# Editing a nanobody against prophage pi2 protein 38

Our target is prophage pi2 protein 38, from Clostridia: MTQPEFYNLIQSAGYPVVYHSFKASEEDPTKPPYIIYLITGSNNIGADNKVKVKINKYRVELYTSKKDLEAEQSLENVFDNASIFYDKVEVYIDTESMLQIIYEVEI

Our starting binder is a nanobody: QVQLVESGGGLVQAGGSLRLSCAASGYTSSILEMGWFRQAPGKEREGVAAMYAVDGLTLYADSVKGRFTISRDKGKNTVYLQMDSLKPEDTATYYCAARVFKSDGRLSAQWGQGTQVTVSS

The predicted pose of the binder on its target:
């Protein structure tokens, strides 16, 4: 799945979505919940008809101000409805009372 | 607040090596990611390498893959950039950067003051 297609997909979760950038002042999302994503790699698959199928590795980061099951479920429903397999890691950032939820996706 | 201090820049012959260090201090638990940027005179600042705090995932610019290696100390508050097989086009000011949470939950970047790397042919 191409980056623009993936952006439109995860945007349907209903939260602000931004591509990863250290220049956060121009692309900085609003207050949580917000989603940041990036491409971490790609696999190209050739088909018998010489049409390439491009599989990208995406990291999708959901940020919430506390445990927010609605935000998590909204994003996970997008993945589930698209039949996308994902790995999930949750990180609590105690000093800021923030959750960072990282999804690893290949599509 | 997070403060970043770079060191290890210098002059080196093409094909040589340097190791940059970046020590983070202050509210380091707010750091999500640390990395390196560079800026040559008359050019835009570009990303070089980065590492996530949570799991150590590394990212590299295509121009440095296989030559540069980002790593971190056991305490996770110091990152290193090992630069091997240096080329004259690697000449730039190298900046350490960190993605951090602000108190309002927004993300921002903190920057070091930079260290000069000069590669002579």
């Amino acid at each position: 799945m191409t980056q623009p297609e993936f952006y439109n997909l995860i945007q349907s979760a209903g939260y602000p979505v931004v591509y990863h950038s250290f220049k956060a002042s121009e692309e900085d999302p609003t207050k949580p919940p917000y989603i940041i994503y990036l491409i971490t790699g790609s696999n190209n698959i050739g088909a018998d008809n010489k049409v390439k199928v491009k599989i990208n590795k995406y990291r999708v980061e959901l940020y919430t101000s506390k445990k927010d099951l609605e935000a998590e479920q909204s994003l996970e429903n997008v993945f589930d409805n698209a039949s996308i397999f994902y790995d999930k890691v949750e990180v609590y950032i105690d000093t800021e009372s923030m959750l960072q939820i990282i999804y690893e996706v290949e599509i | 607040q997070v403060q970043l201090v770079e060191s290890g820049g210098g002059l080196v012959q093409a094909g040589g090596s340097l190791r940059l260090s970046c020590a983070a201090s202050g509210y380091t638990s707010s750091i999500l990611e640390m990395g390196w940027f560079r800026q040559a005179p008359g050019k835009e600042r570009e990303g070089v390498a980065a590492m996530y705090a949570v799991d150590g995932l590394t990212l590299y610019a295509d121009s440095v893959k296989g030559r540069f290696t980002i790593s971190r100390d056991k305490g996770k508050n110091t990152v290193y950039l090992q630069m091997d097989s240096l080329k004259p086009e690697d000449t730039a000011t190298y900046y350490c950067a960190a993605r951090v949470f602000k108190s309002d939950g927004r993300l921002s970047a903190q920057w070091g003051q930079g260290t000069q790397v000069t590669v002579s042919s």

The site is a face of target strands carrying Y34, R59, E61 and Y63, flanked by loops, one of which presents H20 and F22. The nanobody meets it with its three binding loops, CDR1 to CDR3, and a little framework. Numbering runs sequentially along each chain.

Every structure and outcome here is a computed prediction, with nothing measured at the bench. We compare each design with the reference, the best so far, beginning with the starting nanobody.

## 1. E33I+S108I

Binder E33, in CDR1, hydrogen-bonds to target H20 and rests against H20 and F22. S108, in CDR3, has no steady partner. With these edits, the binder is predicted to grip the target worse, so we keep the reference.

I33 still touches H20 but loses F22 and cannot hydrogen-bond, while I108 only grazes target D28. The lost bond is a plausible cause, though neither edit is tested alone.

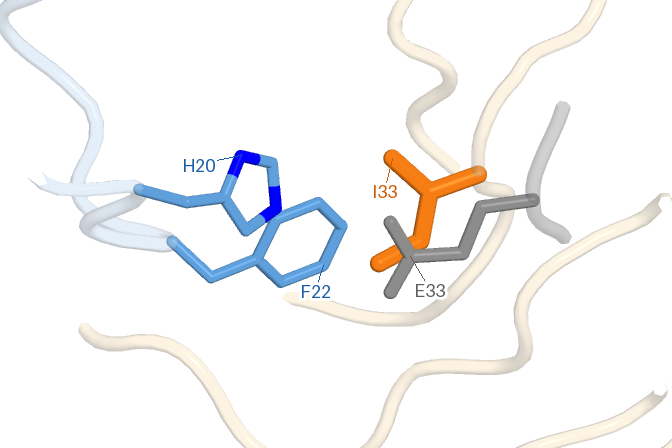
E33I beside target H20 and F22, with the old side chain gray, the new one orange and target residues blue. Dashes in these pictures mark polar contacts in a single prediction; the text goes by what most predictions agree on, which may be fewer bonds.

## 2. L32N

Binder L32, in CDR1, lies against target Y63. In the prediction, L32N performs better than the reference, and takes its place.

N32 hydrogen-bonds to Y63. Tyrosine offers both a ring and a hydroxyl, and from this position a polar partner seems to suit it better.

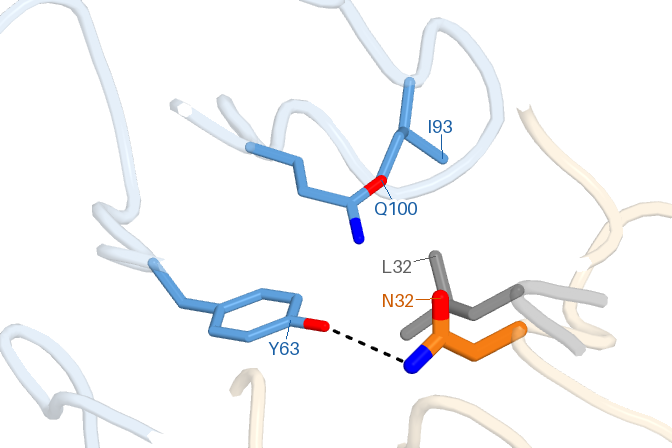
L32N with target Y63, I93 and Q100.

## 3. S30R+G105D

Binder S30, in CDR1, brushes target T95 and E96. G105, in CDR3, makes a backbone hydrogen bond to target Y34. The variant probably binds about equally, by the prediction, so the reference stays.

R30 forms a salt bridge with target D94. D105 keeps the backbone bond, touches target P32 and M98, and hydrogen-bonds to S65. Losses at target T95 and E96 may offset these gains.

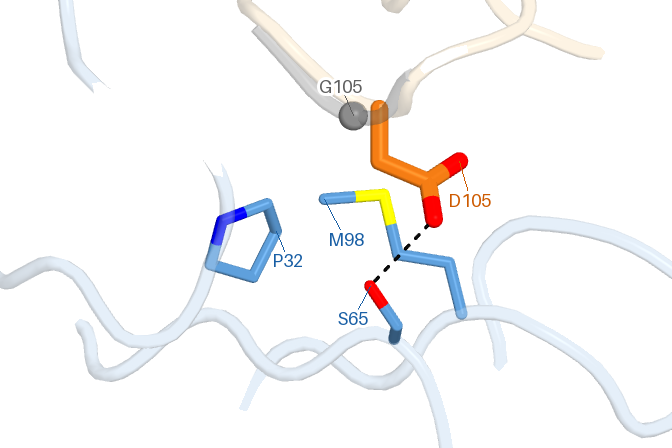
G105D with target P32, S65 and M98.

## 4. D104W

Binder D104, in CDR3, only skims target K31 and P32. We would expect D104W to bind far more weakly than the reference, so we drop it.

W104 hardly reaches target P32 and E96, and binder E33 and R99 come away from target F22. The local contacts don't explain so large a fall; perhaps the aspartate helps shape CDR3.

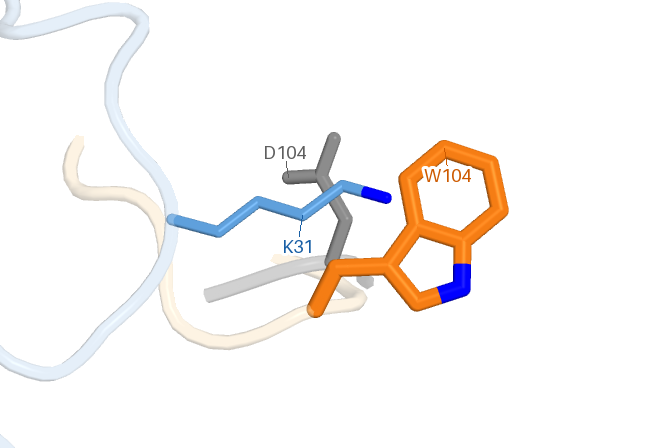
D104W near target K31.

## 5. S30T+D55E

Binder S30 again lies at the fringe of target T95 and E96, while D55, in CDR2, makes a salt bridge with target R59. With these edits, the predicted grip is far worse, and the reference stands.

The variant has no reliable placement, so we cannot read its contacts. Glutamate's extra length might spoil the bridge, but branched T30 could also be responsible.

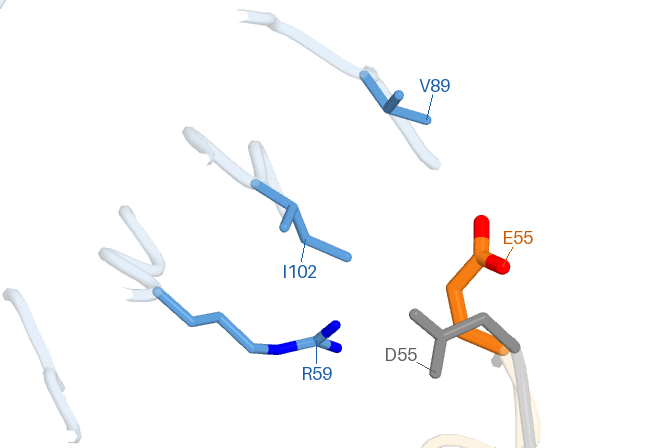
D55E, laid onto the earlier design's pose, with target R59, V89 and I102.

## 6. S29L+S30R+R106S

In CDR1, binder S29 touches target T95 and makes a backbone hydrogen bond with it, and S30 grazes T95 and E96. In CDR3, R106 bridges to target E27 and lies along P29, T30 and K31. This variant is predicted to outperform the reference, and we carry all three edits forward.

L29 brushes target I93 and D94, R30 forms a salt bridge with D94, and S106 keeps only P29. The new bridge may help, but it appeared in design 3 without a net gain, so we cannot assign the credit.

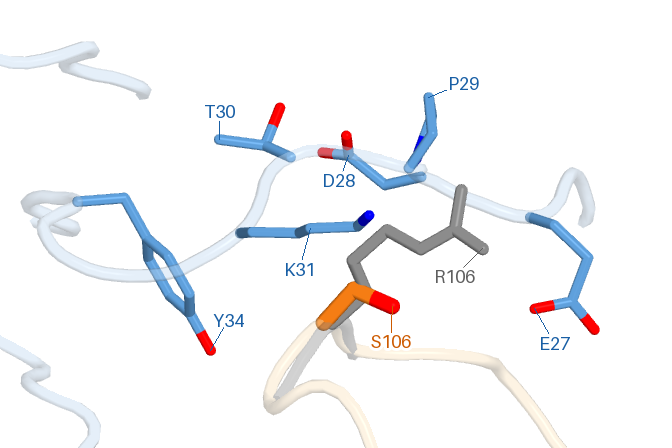
R106S with target E27, D28, P29, T30, K31 and Y34.

## 7. L107F+S108A

In CDR3, binder L107 rests on target Y34, and S108 just reaches E27. The modelled variant probably binds worse, and we set it aside.

F107 spreads across target Y34, I36 and Y63, while A108 has no steady contact. However, binder K102, D104 and S106 lose target E27, K31 and P29, respectively. The larger ring may gain its contacts at the expense of the surrounding loop.

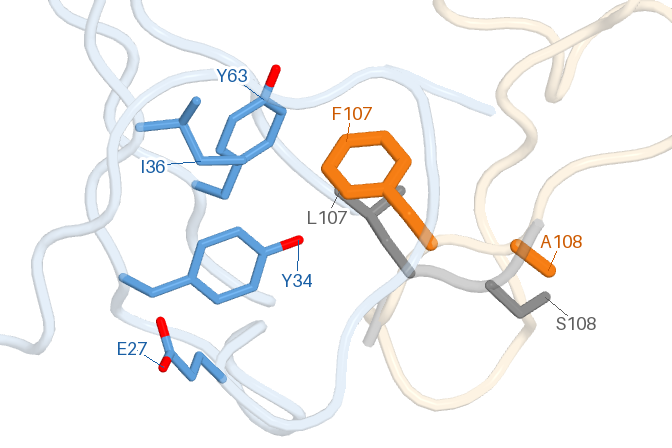
L107F+S108A with target E27, Y34, I36 and Y63.

## 8. A53L+G105R+S106R

Binder A53, in CDR2, has no steady partner, G105 has its backbone bond to target Y34, and S106 touches target P29. We would expect this variant to bind far more weakly, so the reference holds.

L53 also finds no partner. R105 keeps the backbone bond and lies against target P32, S65 and M98, and R106 meets D28 and T30. Salt bridges to target D94 and E27 disappear, as does binder D104's contact with K31. Adjacent arginines near that lysine may be unfavorable, though three edits blur the cause.

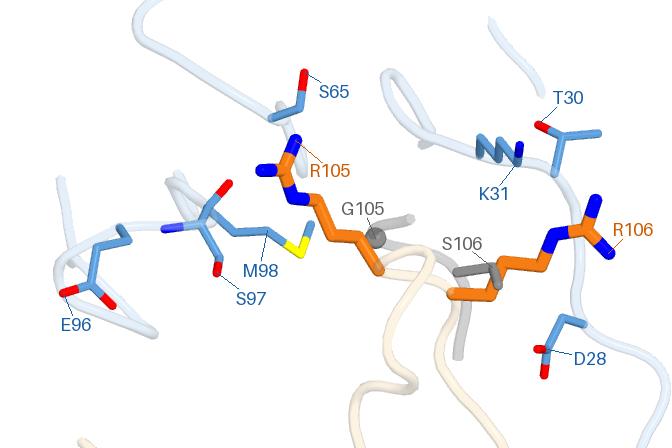
G105R+S106R with target D28, T30, K31, S65, E96, S97 and M98.

## 9. D104Q

In this reference, binder D104 sits against target K31. With D104Q, the binder is predicted to grip far worse, and we keep the aspartate.

Q104 only brushes K31 and P32, the pose shifts, and the bridges to target D94 and E27 break. Like tryptophan, glutamine is larger and uncharged, and either difference could matter.

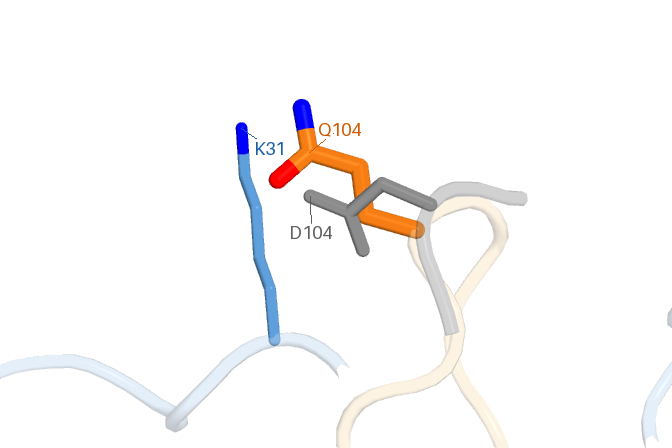
D104Q near target K31.

## 10. G105F

Binder G105 contributes its backbone bond to target Y34. G105F performs worse than the reference in the prediction, and is not kept.

F105 retains that bond and adds contact with target P32, S65 and M98, so lost contacts don't explain the result. A bulky ring that cannot hydrogen-bond to S65 may simply fit poorly here.

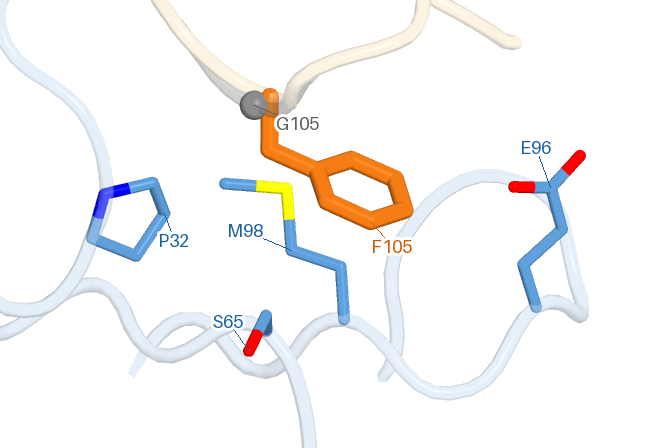
G105F with target P32, S65, E96 and M98.

## 11. N32L+R99G+F101L

Binder N32 hydrogen-bonds to target Y63. In CDR3, R99 bonds to the backbone of target S21, and F101 nestles against Y63, I93 and M98. The variant probably binds worse, as modelled, so the reference remains.

L32 touches Y63 without a hydrogen bond, G99 skims target S21 and F22, and L101 meets I93 and E96 but leaves Y63 and M98. The pose shifts too. Undoing design 2 likely contributes, and the smaller CDR3 side chains may add to the cost.

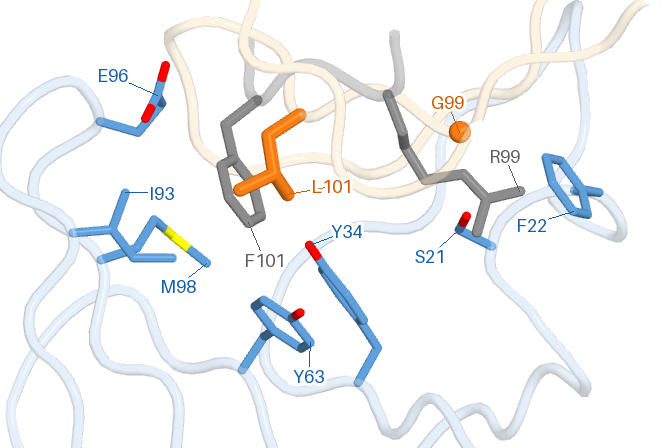
F101L+R99G with target S21, F22, Y34, Y63, I93, E96 and M98.

## 12. L107S

Binder L107 leans on target Y34. We would expect L107S to bind more weakly than the reference, so leucine stays.

S107 leaves Y34 and makes a backbone-to-backbone hydrogen bond with target D28. That apparently cannot replace a nonpolar contact with the ring. Together with design 7, this suggests that both size and nonpolar character matter.

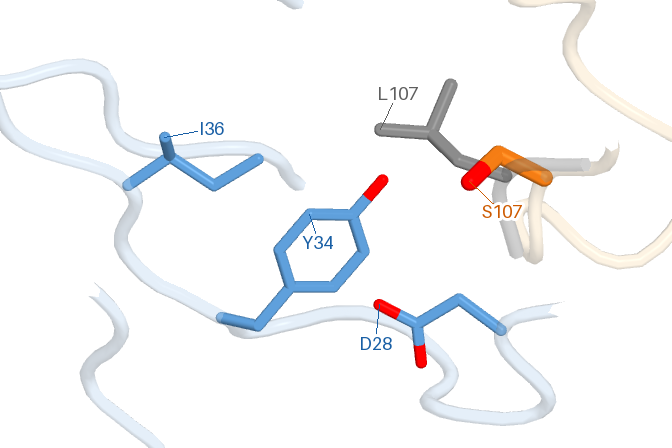
L107S with target D28, Y34 and I36.

## 13. A50T+G105D

Binder A50, in CDR2, touches target F22, and G105 has its backbone bond to Y34. With these edits, the binder is predicted to grip better, giving us a new reference.

T50 stays on F22, and binder A97, R99 and framework W111 now join it. D105 keeps the backbone bond, touches target P32 and M98, and hydrogen-bonds to S65. Either a snugger enclosure of F22 or the S65 bond could explain the gain. G105D brought no net benefit in design 3, but its companions there were different.

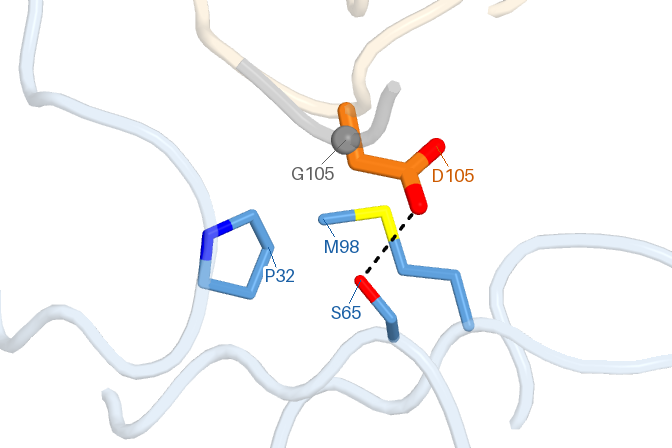
G105D with target P32, S65 and M98.

## 14. L57F+L107N

Binder L57, in CDR2, lies along target R59, and L107 rests on Y34. The variant's predicted performance is worse than the reference's, so neither edit is kept.

F57 touches target T40 as well as R59, but N107 has no steady contact. The pose shifts, and CDR3 loses contacts with target K31, P32 and M98. As with serine, leaving Y34 is a likely cause.

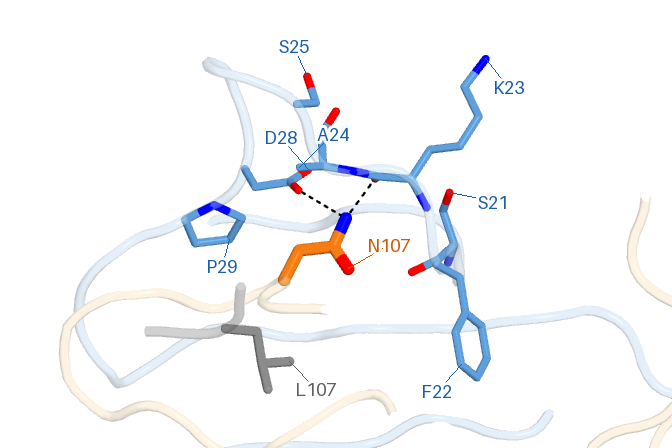
L107N with target S21, F22, K23, A24, S25, D28 and P29.

## 15. D104E

Binder D104 still lies against target K31. By the prediction, D104E probably binds far worse, and we discard it.

E104 leaves K31 and only grazes target P32, S65 and M98. Its neighbor D105 loses P32 and its hydrogen bonds to Y34 and S65. Charge alone is therefore not enough; all three replacements suggest that aspartate's short side chain helps hold this loop in place.

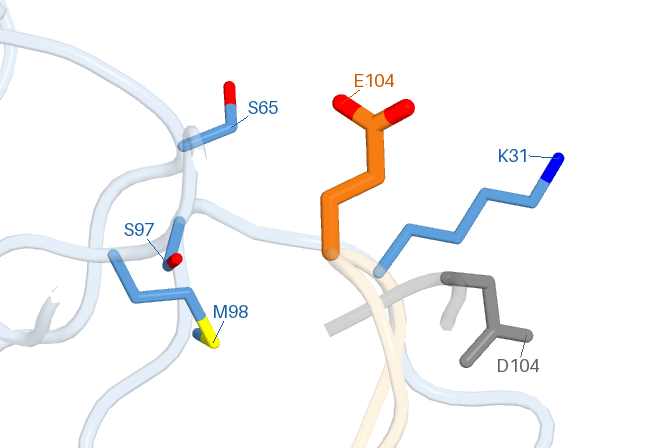
D104E with target K31, S65, S97 and M98.

## 16. L57F

Binder L57 lies along target R59. We would expect L57F to bind about as tightly as the reference, which therefore stays.

F57 touches R59 and adds target T40, while binder Y52 loses R59, perhaps an even trade. This points to L107N as the likelier liability in design 14.

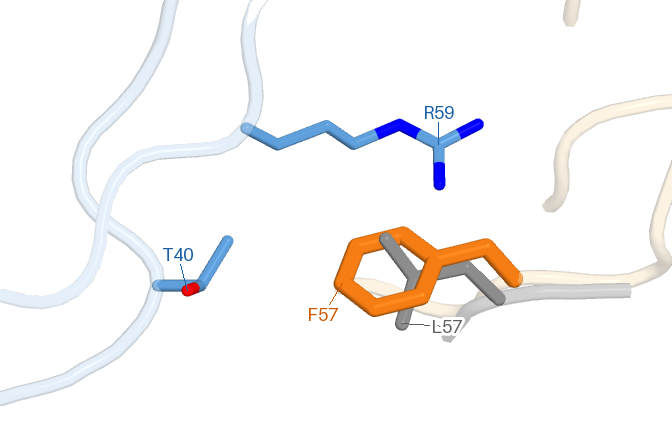
L57F with target T40 and R59.

## What the target wants

The best overall is design 13, carrying S29L+S30R+L32N+A50T+G105D+R106S. It has a confidently modelled interface and is predicted to bind far better than the start.

Its sequence is: QVQLVESGGGLVQAGGSLRLSCAASGYTLRINEMGWFRQAPGKEREGVATMYAVDGLTLYADSVKGRFTISRDKGKNTVYLQMDSLKPEDTATYYCAARVFKSDDSLSAQWGQGTQVTVSS

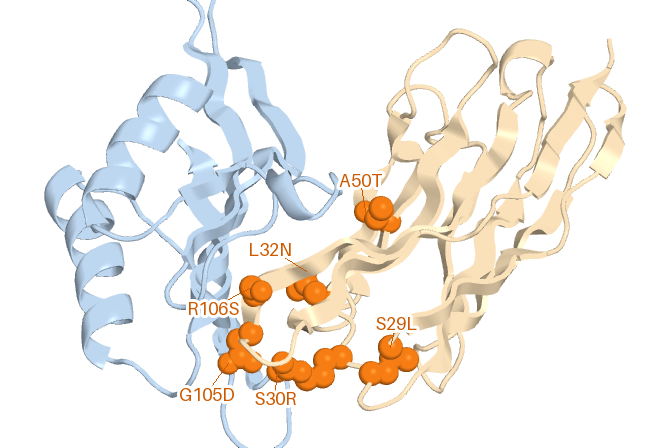
The whole final complex, target pale blue and binder pale orange, with side chains that differ from the start as orange spheres.

The predictions favor surrounding target F22, here with binder E33, F37, T50, A97, R99 and W111. They also favor hydrogen-bond partners: binder N32 for target Y63, E33 for H20, and D105 for S65. In CDR2, binder Y52 bonds to target E61 and D55 pairs with R59, though neither is tested alone. Position 57 accepts leucine or phenylalanine.

In CDR3, the predictions favor aspartate at 104 beside target K31, leucine at 107 against Y34 and, less certainly, phenylalanine at 101 against Y63, I93 and M98. They argue against replacing D104, even with glutamate, and against bulk at 105 or polar side chains at 107. Extra contacts alone do not ensure better predicted binding; a side chain seems to help only when its loop can stay seated.